The binder covers a mixed surface on its target, a nucleotidyltransferase family protein from Alphaproteobacteria. A helix presents aliphatic, aromatic and basic side chains, the strands beside it carry two aspartates and exposed backbone groups, and loops form the rim. The binder, a helical minibinder of 83 residues, meets this surface mainly through its third and fourth helices and the loop between them.

Target sequence: MTRDAILKKLRAHSAELKVQGVVHLALFGSIARGDDQTDSDIDVLVDLDRTLIRTVYDYVGIRHALEDLLGRPVDVINRATMSPVMKDRVEDDAIPAF

Starting binder sequence: MSENQKELLDLFKKLREEGDKMTREEILKTMERIAELAEKEGLDEIAEQIREAIEVFKQGELSKESAVNFVQMYLEDVKEAFQ

Here is the predicted structure of the unmutated complex.
């Protein structure tokens, strides 16, 4: 599945993801840069609604929902709490889905 | 501010600033200390949430970055409790 196909699918399911607590979602890392391998993890950056994401199980549930949707392993990074080093790396690459 | 409160806030800072250079074992031990200190400071609900995250992290359901990210969600709650 190409980057553009991934973005299209994420956008098509944005309402469901928002109900689950994903306010905004962007791709970053190798998939966003276009040098992705088909078996590598999809890196996603999210803005979360803390009123909906209350436990670690809610947080892991977002990863599972995205993996089910995309058919590949996904790594979810919360924008609000990422490290300064990660923030610099992500800000250069991120491509918004919604 | 008590010694426990200061140490707890320092551990949050350590995870945020140094977590990418820490091993999984080091992150785990830091999370365990955070939960212990939170409990000692009467933040039982936060301690419980961190302990649940510890178990999920041990199971391999969280990357290092995701575990640190999740824990950091409680920093403002902890600061507010200590005001």
């Amino acid at each position: 599945m190409t980057r553009d196909a991934i973005l299209k699918k994420l956008r098509a399911h944005s309402a469901e993801l928002k109900v689950q607590g994903v306010v905004h979602l962007a791709l970053f890392g190798s998939i966003a840069r276009g040098d992705d391998q088909t078996d590598s993890d999809i890196d996603v950056l999210v803005d979360l609604d803390r009123t909906l994401i209350r436990t670690v199980y809610d947080y892991v549930g977002i990863r599972h929902a995205l993996e089910d949707l995309l058919g590949r392993p996904v790594d979810v990074i919360n924008r609000a709490t990422m490290s300064p080093v990660m923030k610099d790396r992500v800000e250069d690459d991120a491509i918004p889905a919604f | 501010m008590s010694e426990n409160q200061k140490e707890l806030l320092d551990l949050f800072k350590k995870l945020r600033e140094e977590g990418d250079k820490m091993t999984r074992e080091e992150i785990l031990k830091t999370m365990e200390r955070i939960a212990e200190l939170a409990e000692k400071e009467g933040l039982d609900e936060i301690a419980e949430q961190i302990r649940e995250a510890i178990e999920v992290f041990k199971q391999g359901e969280l990357s290092k970055e995701s575990a640190v990210n999740f824990v950091q969600m409680y920093l403002e709650d902890v600061k507010e409790a200590f005001q």

All structures and binding effects described here are computed predictions, not measurements. Each variant is compared with its parent, the best design up to that point.

## Variant 1: Phe70→Ile

Binder Phe70, in helix 4, lies against target Thr55, Val56 and Tyr59. With isoleucine in its place, the design ranks about the same, and the parent stays. Ile70 still reaches target Val56 and Tyr59 but not Thr55, which suggests that a smaller hydrophobic group can serve here.

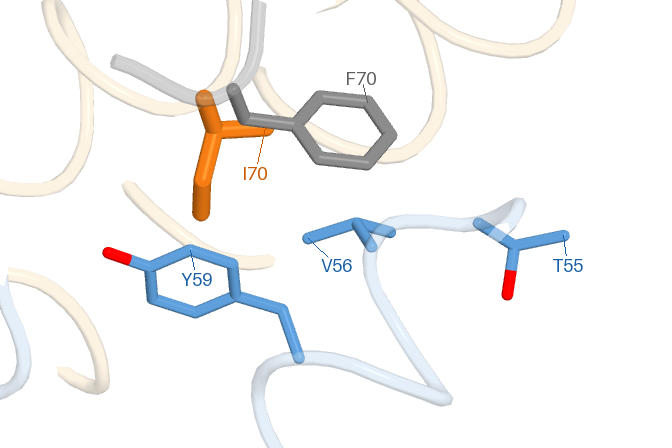
Phe70→Ile, with the old side chain in gray, the new one in orange, and target Thr55, Val56 and Tyr59 in blue. Throughout, dashed lines are the polar contacts of just the one model drawn; the text follows the consensus of the predictions, so the two can differ.

## Variant 2: Arg16→Gly and Gln49→Lys

Binder Arg16, in helix 1, grazes target Met82, Ser83 and Pro84, while Gln49, in helix 3, rests on target Thr55. The two substitutions leave predicted binding essentially unchanged and are not kept. Gly16 only brushes target Pro84, Lys49 stays on target Thr55, and binder Leu62 gains contact with target Val56. Both changes may be neutral, or their effects may cancel.

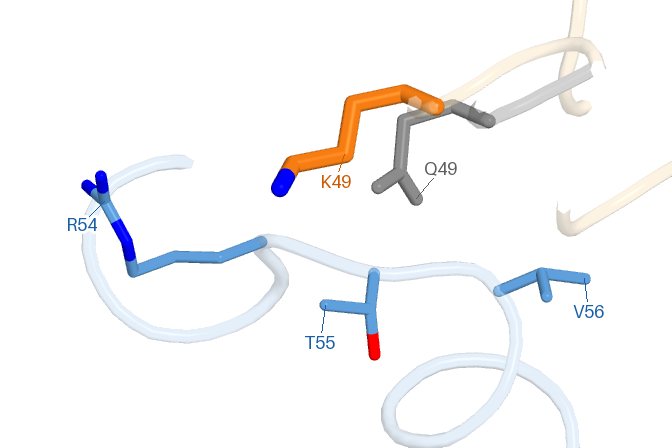
Gln49→Lys beside target Arg54, Thr55 and Val56.

## Variant 3: Glu48→Gln and Gln49→Lys

The same substitution next to target Thr55 now accompanies one at binder Glu48, which has no stable contact with the target. This pair is predicted to bind better and becomes the parent.

Gln48 remains out of contact, Lys49 rests on target Thr55, and binder Leu62 again reaches target Val56. These contacts also appear in variant 2, so they do not explain the gain. The binder's more positive charge may matter, but neither substitution can be credited alone.

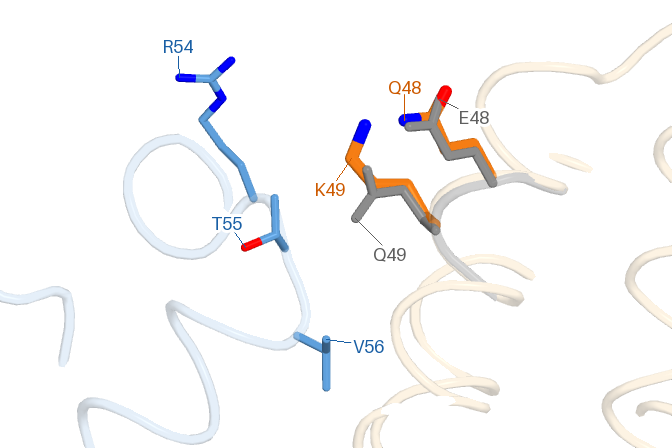
Glu48→Gln and Gln49→Lys, with target Arg54, Thr55 and Val56.

## Variant 4: Glu65→Arg

In helix 4, binder Glu65 touches target Met86 and sits close to another negative charge, target Asp75. Arginine here is predicted to improve binding, and it is carried forward.

Arg65 forms salt bridges with target Asp43 and Asp75 and lies against target Phe28, Ile77 and Met86. Elsewhere, binder Arg16 settles on target Ser83, and binder Asn69 loses some packing with target Thr81. Arginine probably helps in two ways: its charged tip turns repulsion into attraction, and its long stem covers hydrophobic surface.

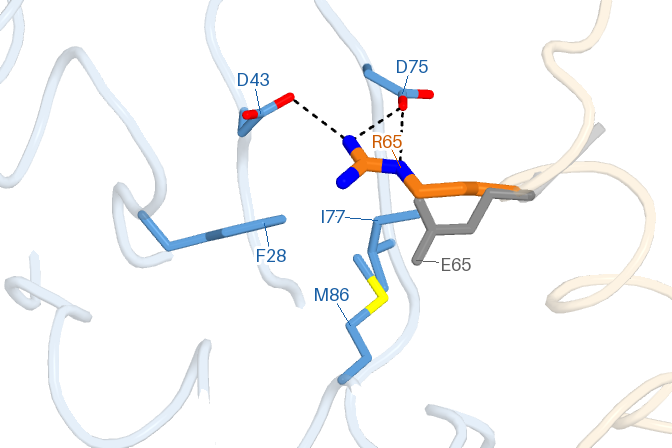
Glu65→Arg among target Phe28, Asp43, Asp75, Ile77 and Met86.

## Variant 5: Leu62→Met and Arg65→Val

Leu62, in the binder's loop, covers target Val56, Tyr59 and Val60, while binder Arg65 bridges the two target aspartates. The variant is inferior by the score and is dropped. Met62 keeps the leucine's partners, but Val65 merely grazes target Ile77, and binder Glu61 and Asn69 also lose contacts. The missing charge and reach of arginine are the likeliest cause.

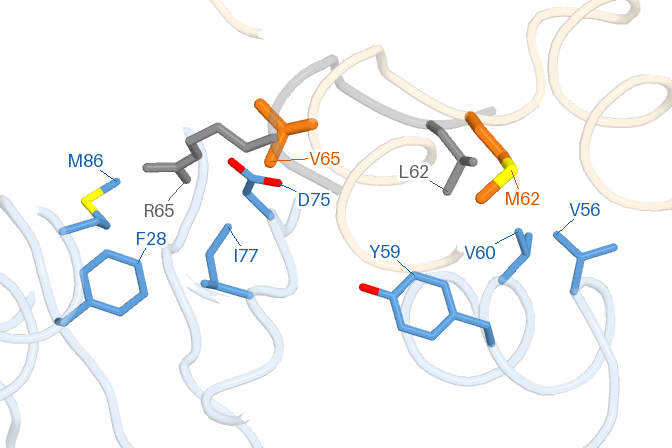
Leu62→Met and Arg65→Val, with target Val56, Tyr59, Val60, Asp75 and Ile77.

## Variant 6: Val56→Ala and Phe70→Arg

The binder's Val56, in helix 3, touches the target's Val56 and Tyr57, next to the patch under binder Phe70. With both binder residues replaced, the design ranks far worse and is discarded. The complex cannot be modelled reliably, so no new contacts can be assigned. Plausibly, trimming one hydrophobic side chain while putting a charge in place of another undermines packing on the target helix.

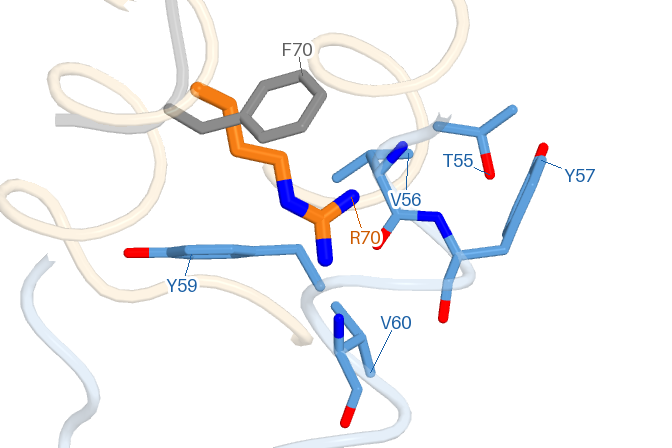
Phe70→Arg laid onto the parent's pose, with target Thr55, Val56, Tyr57, Tyr59 and Val60.

## Variant 7: Arg16→Ala and Phe70→Asp

In the parent, Arg16 contacts target Ser83 and Pro84, and Phe70 covers target Thr55, Val56 and Tyr59. These substitutions are predicted to impair binding, so the parent stands.

Ala16 hardly reaches target Ser83, and Asp70 sits against target Val56 and Tyr59. Binder Tyr74 loses its hydrogen bond to the backbone of target Arg54. Removing water from a carboxylate against a nonpolar patch is probably costly, though the loss of Arg16 may contribute.

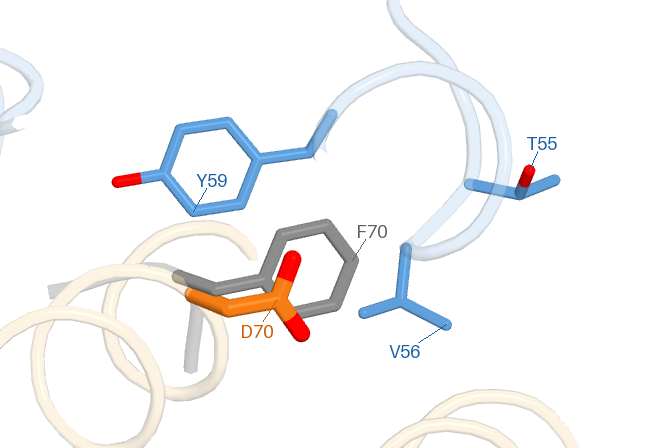
Phe70→Asp against target Thr55, Val56 and Tyr59.

## Variant 8: Glu61→Gln and Ser63→Tyr

Both positions lie in the binder's loop. Glu61 makes a salt bridge and a backbone hydrogen bond with target Arg63 and also bonds to target His64, while Ser63 hydrogen-bonds to target Asp75. The variant is predicted to bind worse and is set aside.

Gln61 retains only the backbone bond, and Tyr63 leans on target Arg63 and Asp75 without a hydrogen bond. Binder Tyr74 again lets go of target Arg54. The added packing seems a poor exchange for the polar contacts, although this pair alone cannot show which substitution matters.

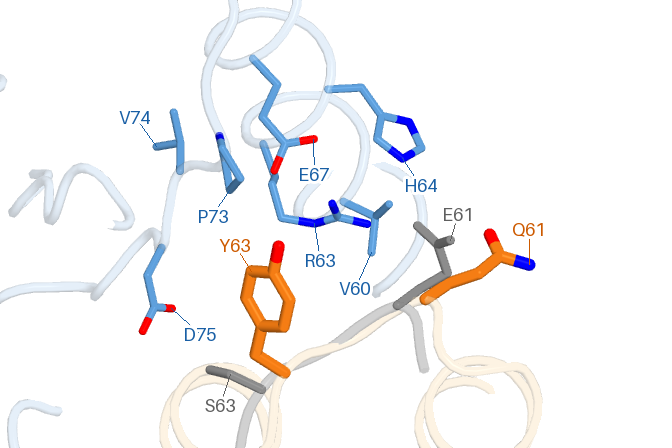
Glu61→Gln and Ser63→Tyr near target Arg63, His64 and Asp75.

## Variant 9: Ala53→Asp and Ser66→Tyr

Binder Ala53, in helix 3, touches target Val56. Binder Ser66, in helix 4, hydrogen-bonds to target Asp75 and the backbone of target Val76. Replacing both gives a design that is far inferior by the score, and it is not kept.

Asp53 puts a charge against target Val56, and Tyr66 trades the serine's bonds for contact with target Val56 and Tyr59. Binder Glu52 and Leu62 lose packing on the target helix, suggesting that the large ring wedges the surfaces apart, perhaps with a further penalty from the aspartate.

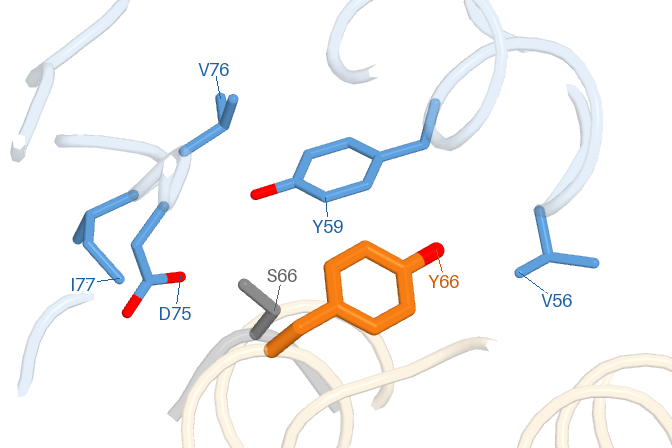
Ser66→Tyr among target Val56, Tyr59, Asp75, Val76 and Ile77.

## Variant 10: Lys49→Arg and Glu52→Tyr

Along binder helix 3, Lys49 touches target Thr55 and Glu52 touches target Tyr57. The variant ranks level with the parent, which is retained. Tyr52 contacts both of those target residues, while Arg49 moves against the like-charged target Arg54 and binder Leu62 leaves target Val60. Extra packing may be offset by the repulsion and the lost contact.

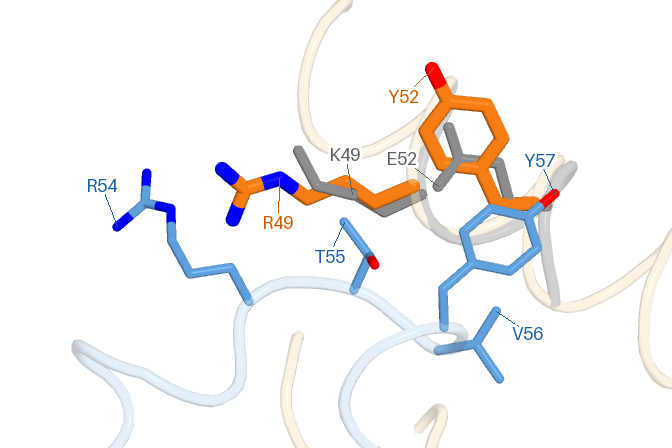
Lys49→Arg and Glu52→Tyr, with target Arg54, Thr55, Val56 and Tyr57.

## Variant 11: Arg65→Glu and Phe70→Met

Binder Arg65, paired with target Asp43 and Asp75, reverts to glutamate, and methionine replaces the ring over target Thr55, Val56 and Tyr59. The result ranks worse and is rejected. Glu65 again faces target Asp75, Met70 keeps target Val56 and Tyr59, and binder Leu62 loses part of its packing. Given variant 4, the charge reversal probably accounts for much of the decline.

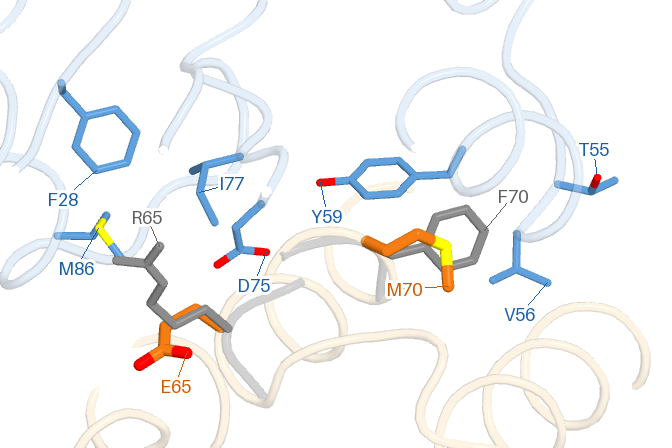
Arg65→Glu and Phe70→Met, with target Val56, Tyr59, Asp75 and Met86.

## Variant 12: Glu52→Asp and Glu76→Pro

Binder Glu52 lies on target Tyr57, whereas Glu76, in helix 4, makes no lasting target contact. Predicted binding is about the same, and the parent remains. The shorter Asp52 still reaches target Tyr57, and Pro76 stays off the interface. Proline usually strains a helix, but no net cost appears in this pair.

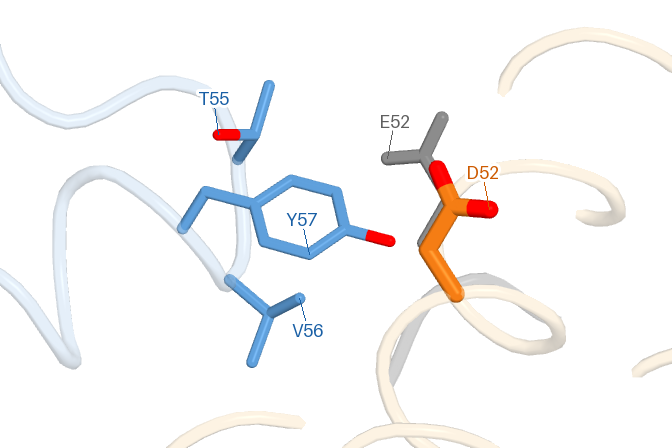
Glu52→Asp beside target Thr55, Val56 and Tyr57.

## Variant 13: Arg65→Tyr and Ser66→Arg

These neighbors in binder helix 4 both engage target Asp75, Arg65 through a salt bridge and Ser66 through a hydrogen bond. The variant is predicted to bind far worse and is discarded.

Tyr65 contacts only target Ile77. Arg66 pairs with target Asp75 and bonds to the backbone of target Val74, but it also presses on target Tyr59 and the positively charged target Arg63. Binder Ser63 and Tyr74 lose their hydrogen bonds. An arginine one position along apparently cannot stand in for Arg65.

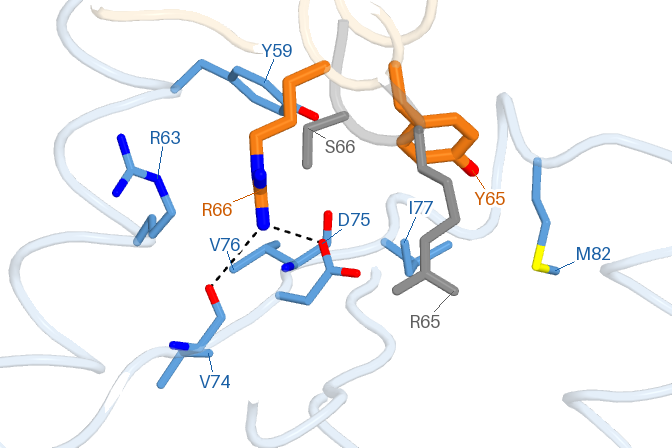
Arg65→Tyr and Ser66→Arg among target Tyr59, Arg63, Val74, Asp75 and Ile77.

## Variant 14: Glu52→Gln and Ser66→Ile

Binder Glu52 rests on target Tyr57, and binder Ser66 bonds to target Asp75 and Val76. Together the substitutions are predicted to impair binding, and neither is kept.

Gln52 preserves its contact. Ile66 meets target Tyr59, Asp75 and Ile77 without hydrogen bonds, and the binder's loop loses contacts with target Tyr59, Val60 and His64. As with tyrosine and arginine, a larger residue at position 66 seems to displace its neighbors.

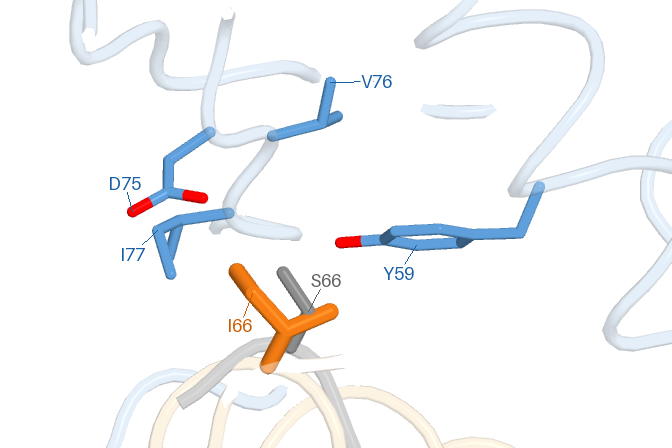
Ser66→Ile with target Tyr59, Asp75, Val76 and Ile77.

## Variant 15: Gln72→Ile

Binder Gln72, in helix 4, lies against target Thr81. Isoleucine is inferior by the score, so glutamine stays. Ile72 still touches target Thr81, now joined by binder Met73, while binder Arg65 loses target Met86. These small shifts do not clearly explain the result, though a polar side chain may suit this edge better.

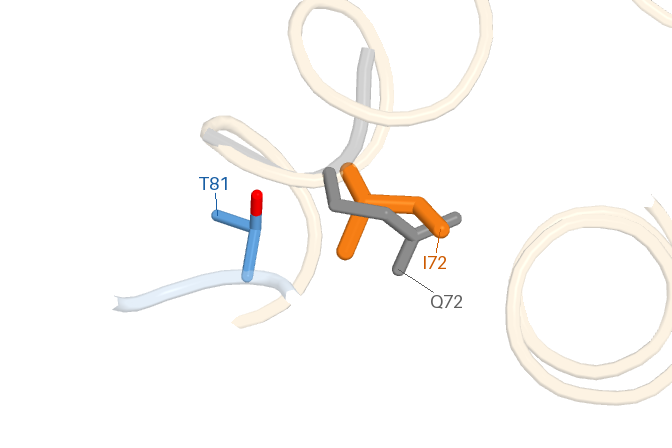
Gln72→Ile next to target Thr81.

## Variant 16: Asp20→Asn

Asp20, in binder helix 1, has no persistent contact with the target. Changing it to asparagine makes no appreciable difference to the ranking, and the parent is unchanged. Asn20 finds no partner either, so this charge probably matters little to the interface.

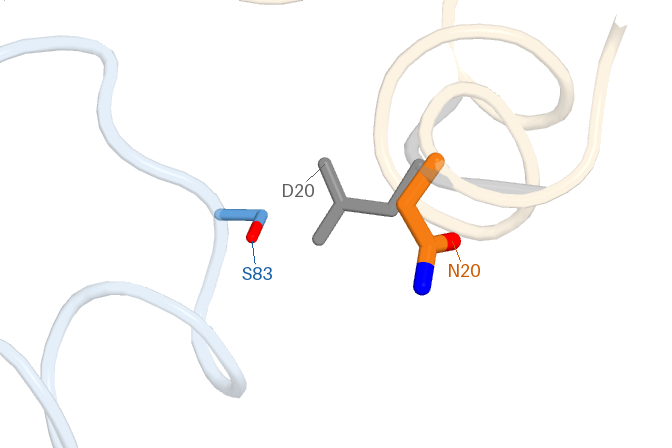
Asp20→Asn, with target Ser83.

## Variant 17: Glu61→Gln

Binder Glu61, the loop residue that engages target Arg63 and His64, is now replaced on its own. The variant is predicted to bind about as well as the parent and is not adopted.

Gln61 keeps the backbone hydrogen bond to target Arg63 but loses the salt bridge and the bond to target His64. Those two interactions therefore appear dispensable, which points to Ser63→Tyr, alone or in combination, as the source of the decline in variant 8.

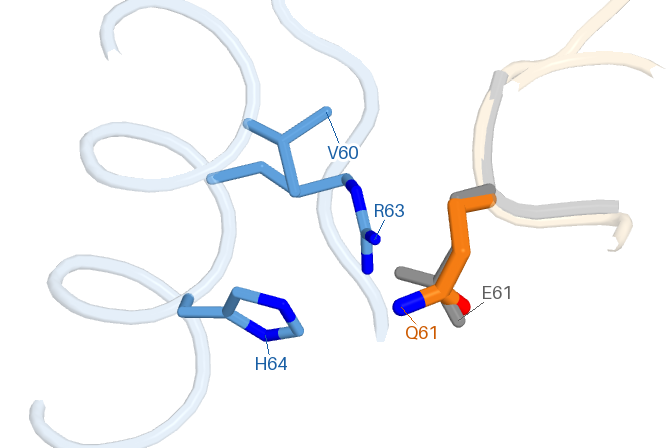
Glu61→Gln near target Val60, Arg63 and His64.

## Variant 18: Glu52→Asp and Val56→Lys

In binder helix 3, Glu52 touches target Tyr57, and Val56 touches target Val56 and Tyr57. The variant is superior by the score, and both substitutions are kept.

Asp52 and Lys56 hold the same partners. Binder Glu61 gains contact with target Val60, while binder Ser66 loses its hydrogen bond to target Asp75. Lysine may pack with its stem while leaving its charge in water or near binder Asp52, one helical turn away. Variant 12 hints that Asp52 does little alone, but neither substitution is isolated.

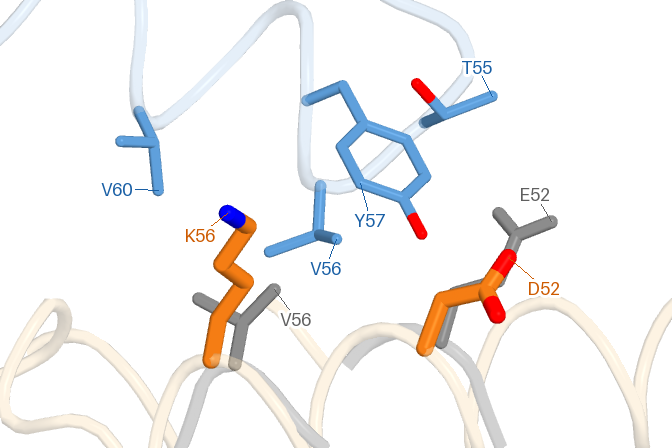
Glu52→Asp and Val56→Lys, with target Thr55, Val56, Tyr57 and Val60.

## What the predictions favor

Variant 18 is the best design overall and ranks far better than the start. It carries Glu48→Gln, Gln49→Lys, Glu52→Asp, Val56→Lys and Glu65→Arg.

Final binder sequence: MSENQKELLDLFKKLREEGDKMTREEILKTMERIAELAEKEGLDEIAQKIRDAIEKFKQGELSKRSAVNFVQMYLEDVKEAFQ

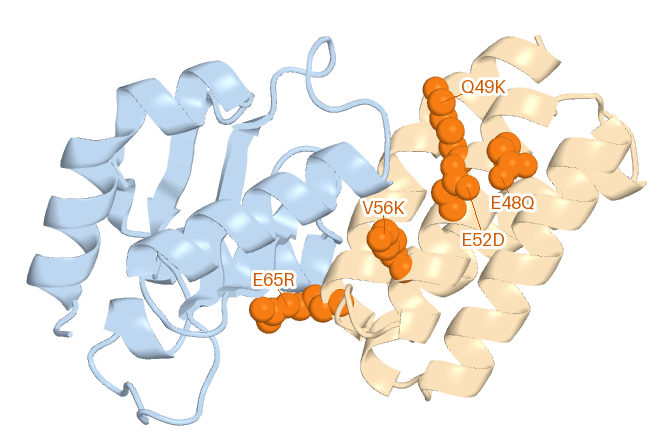
The final complex, with the target in pale blue, the binder in pale orange, and side chains that differ from the start as orange spheres.

The predictions most clearly favor arginine at binder position 65, where it pairs with target Asp43 and Asp75 and covers target Phe28, Ile77 and Met86. Against target Val56, Tyr59 and Val60, they favor nonpolar packing from binder Ala53, Leu62 and Phe70, with isoleucine tolerated at 70. Beside target Tyr57, charged binder residues are acceptable, and Asp52 with Lys56 is the favored combination.

Binder Asn69, Met73 and Tyr74 supply modelled hydrogen bonds, though no variant tests them, and Gln72 is preferred to isoleucine. Binder Glu61 bonds through its backbone, and its charge appears optional. Positions 63 and 66 fare best as serine. At 66, small size may matter more than the bond to target Asp75, which the best design lacks.

The features to avoid, inferred mostly from paired substitutions, are bulky side chains at binder positions 63 and 66, charge at 70, an acid at 53, and an acidic or uncharged replacement for Arg65.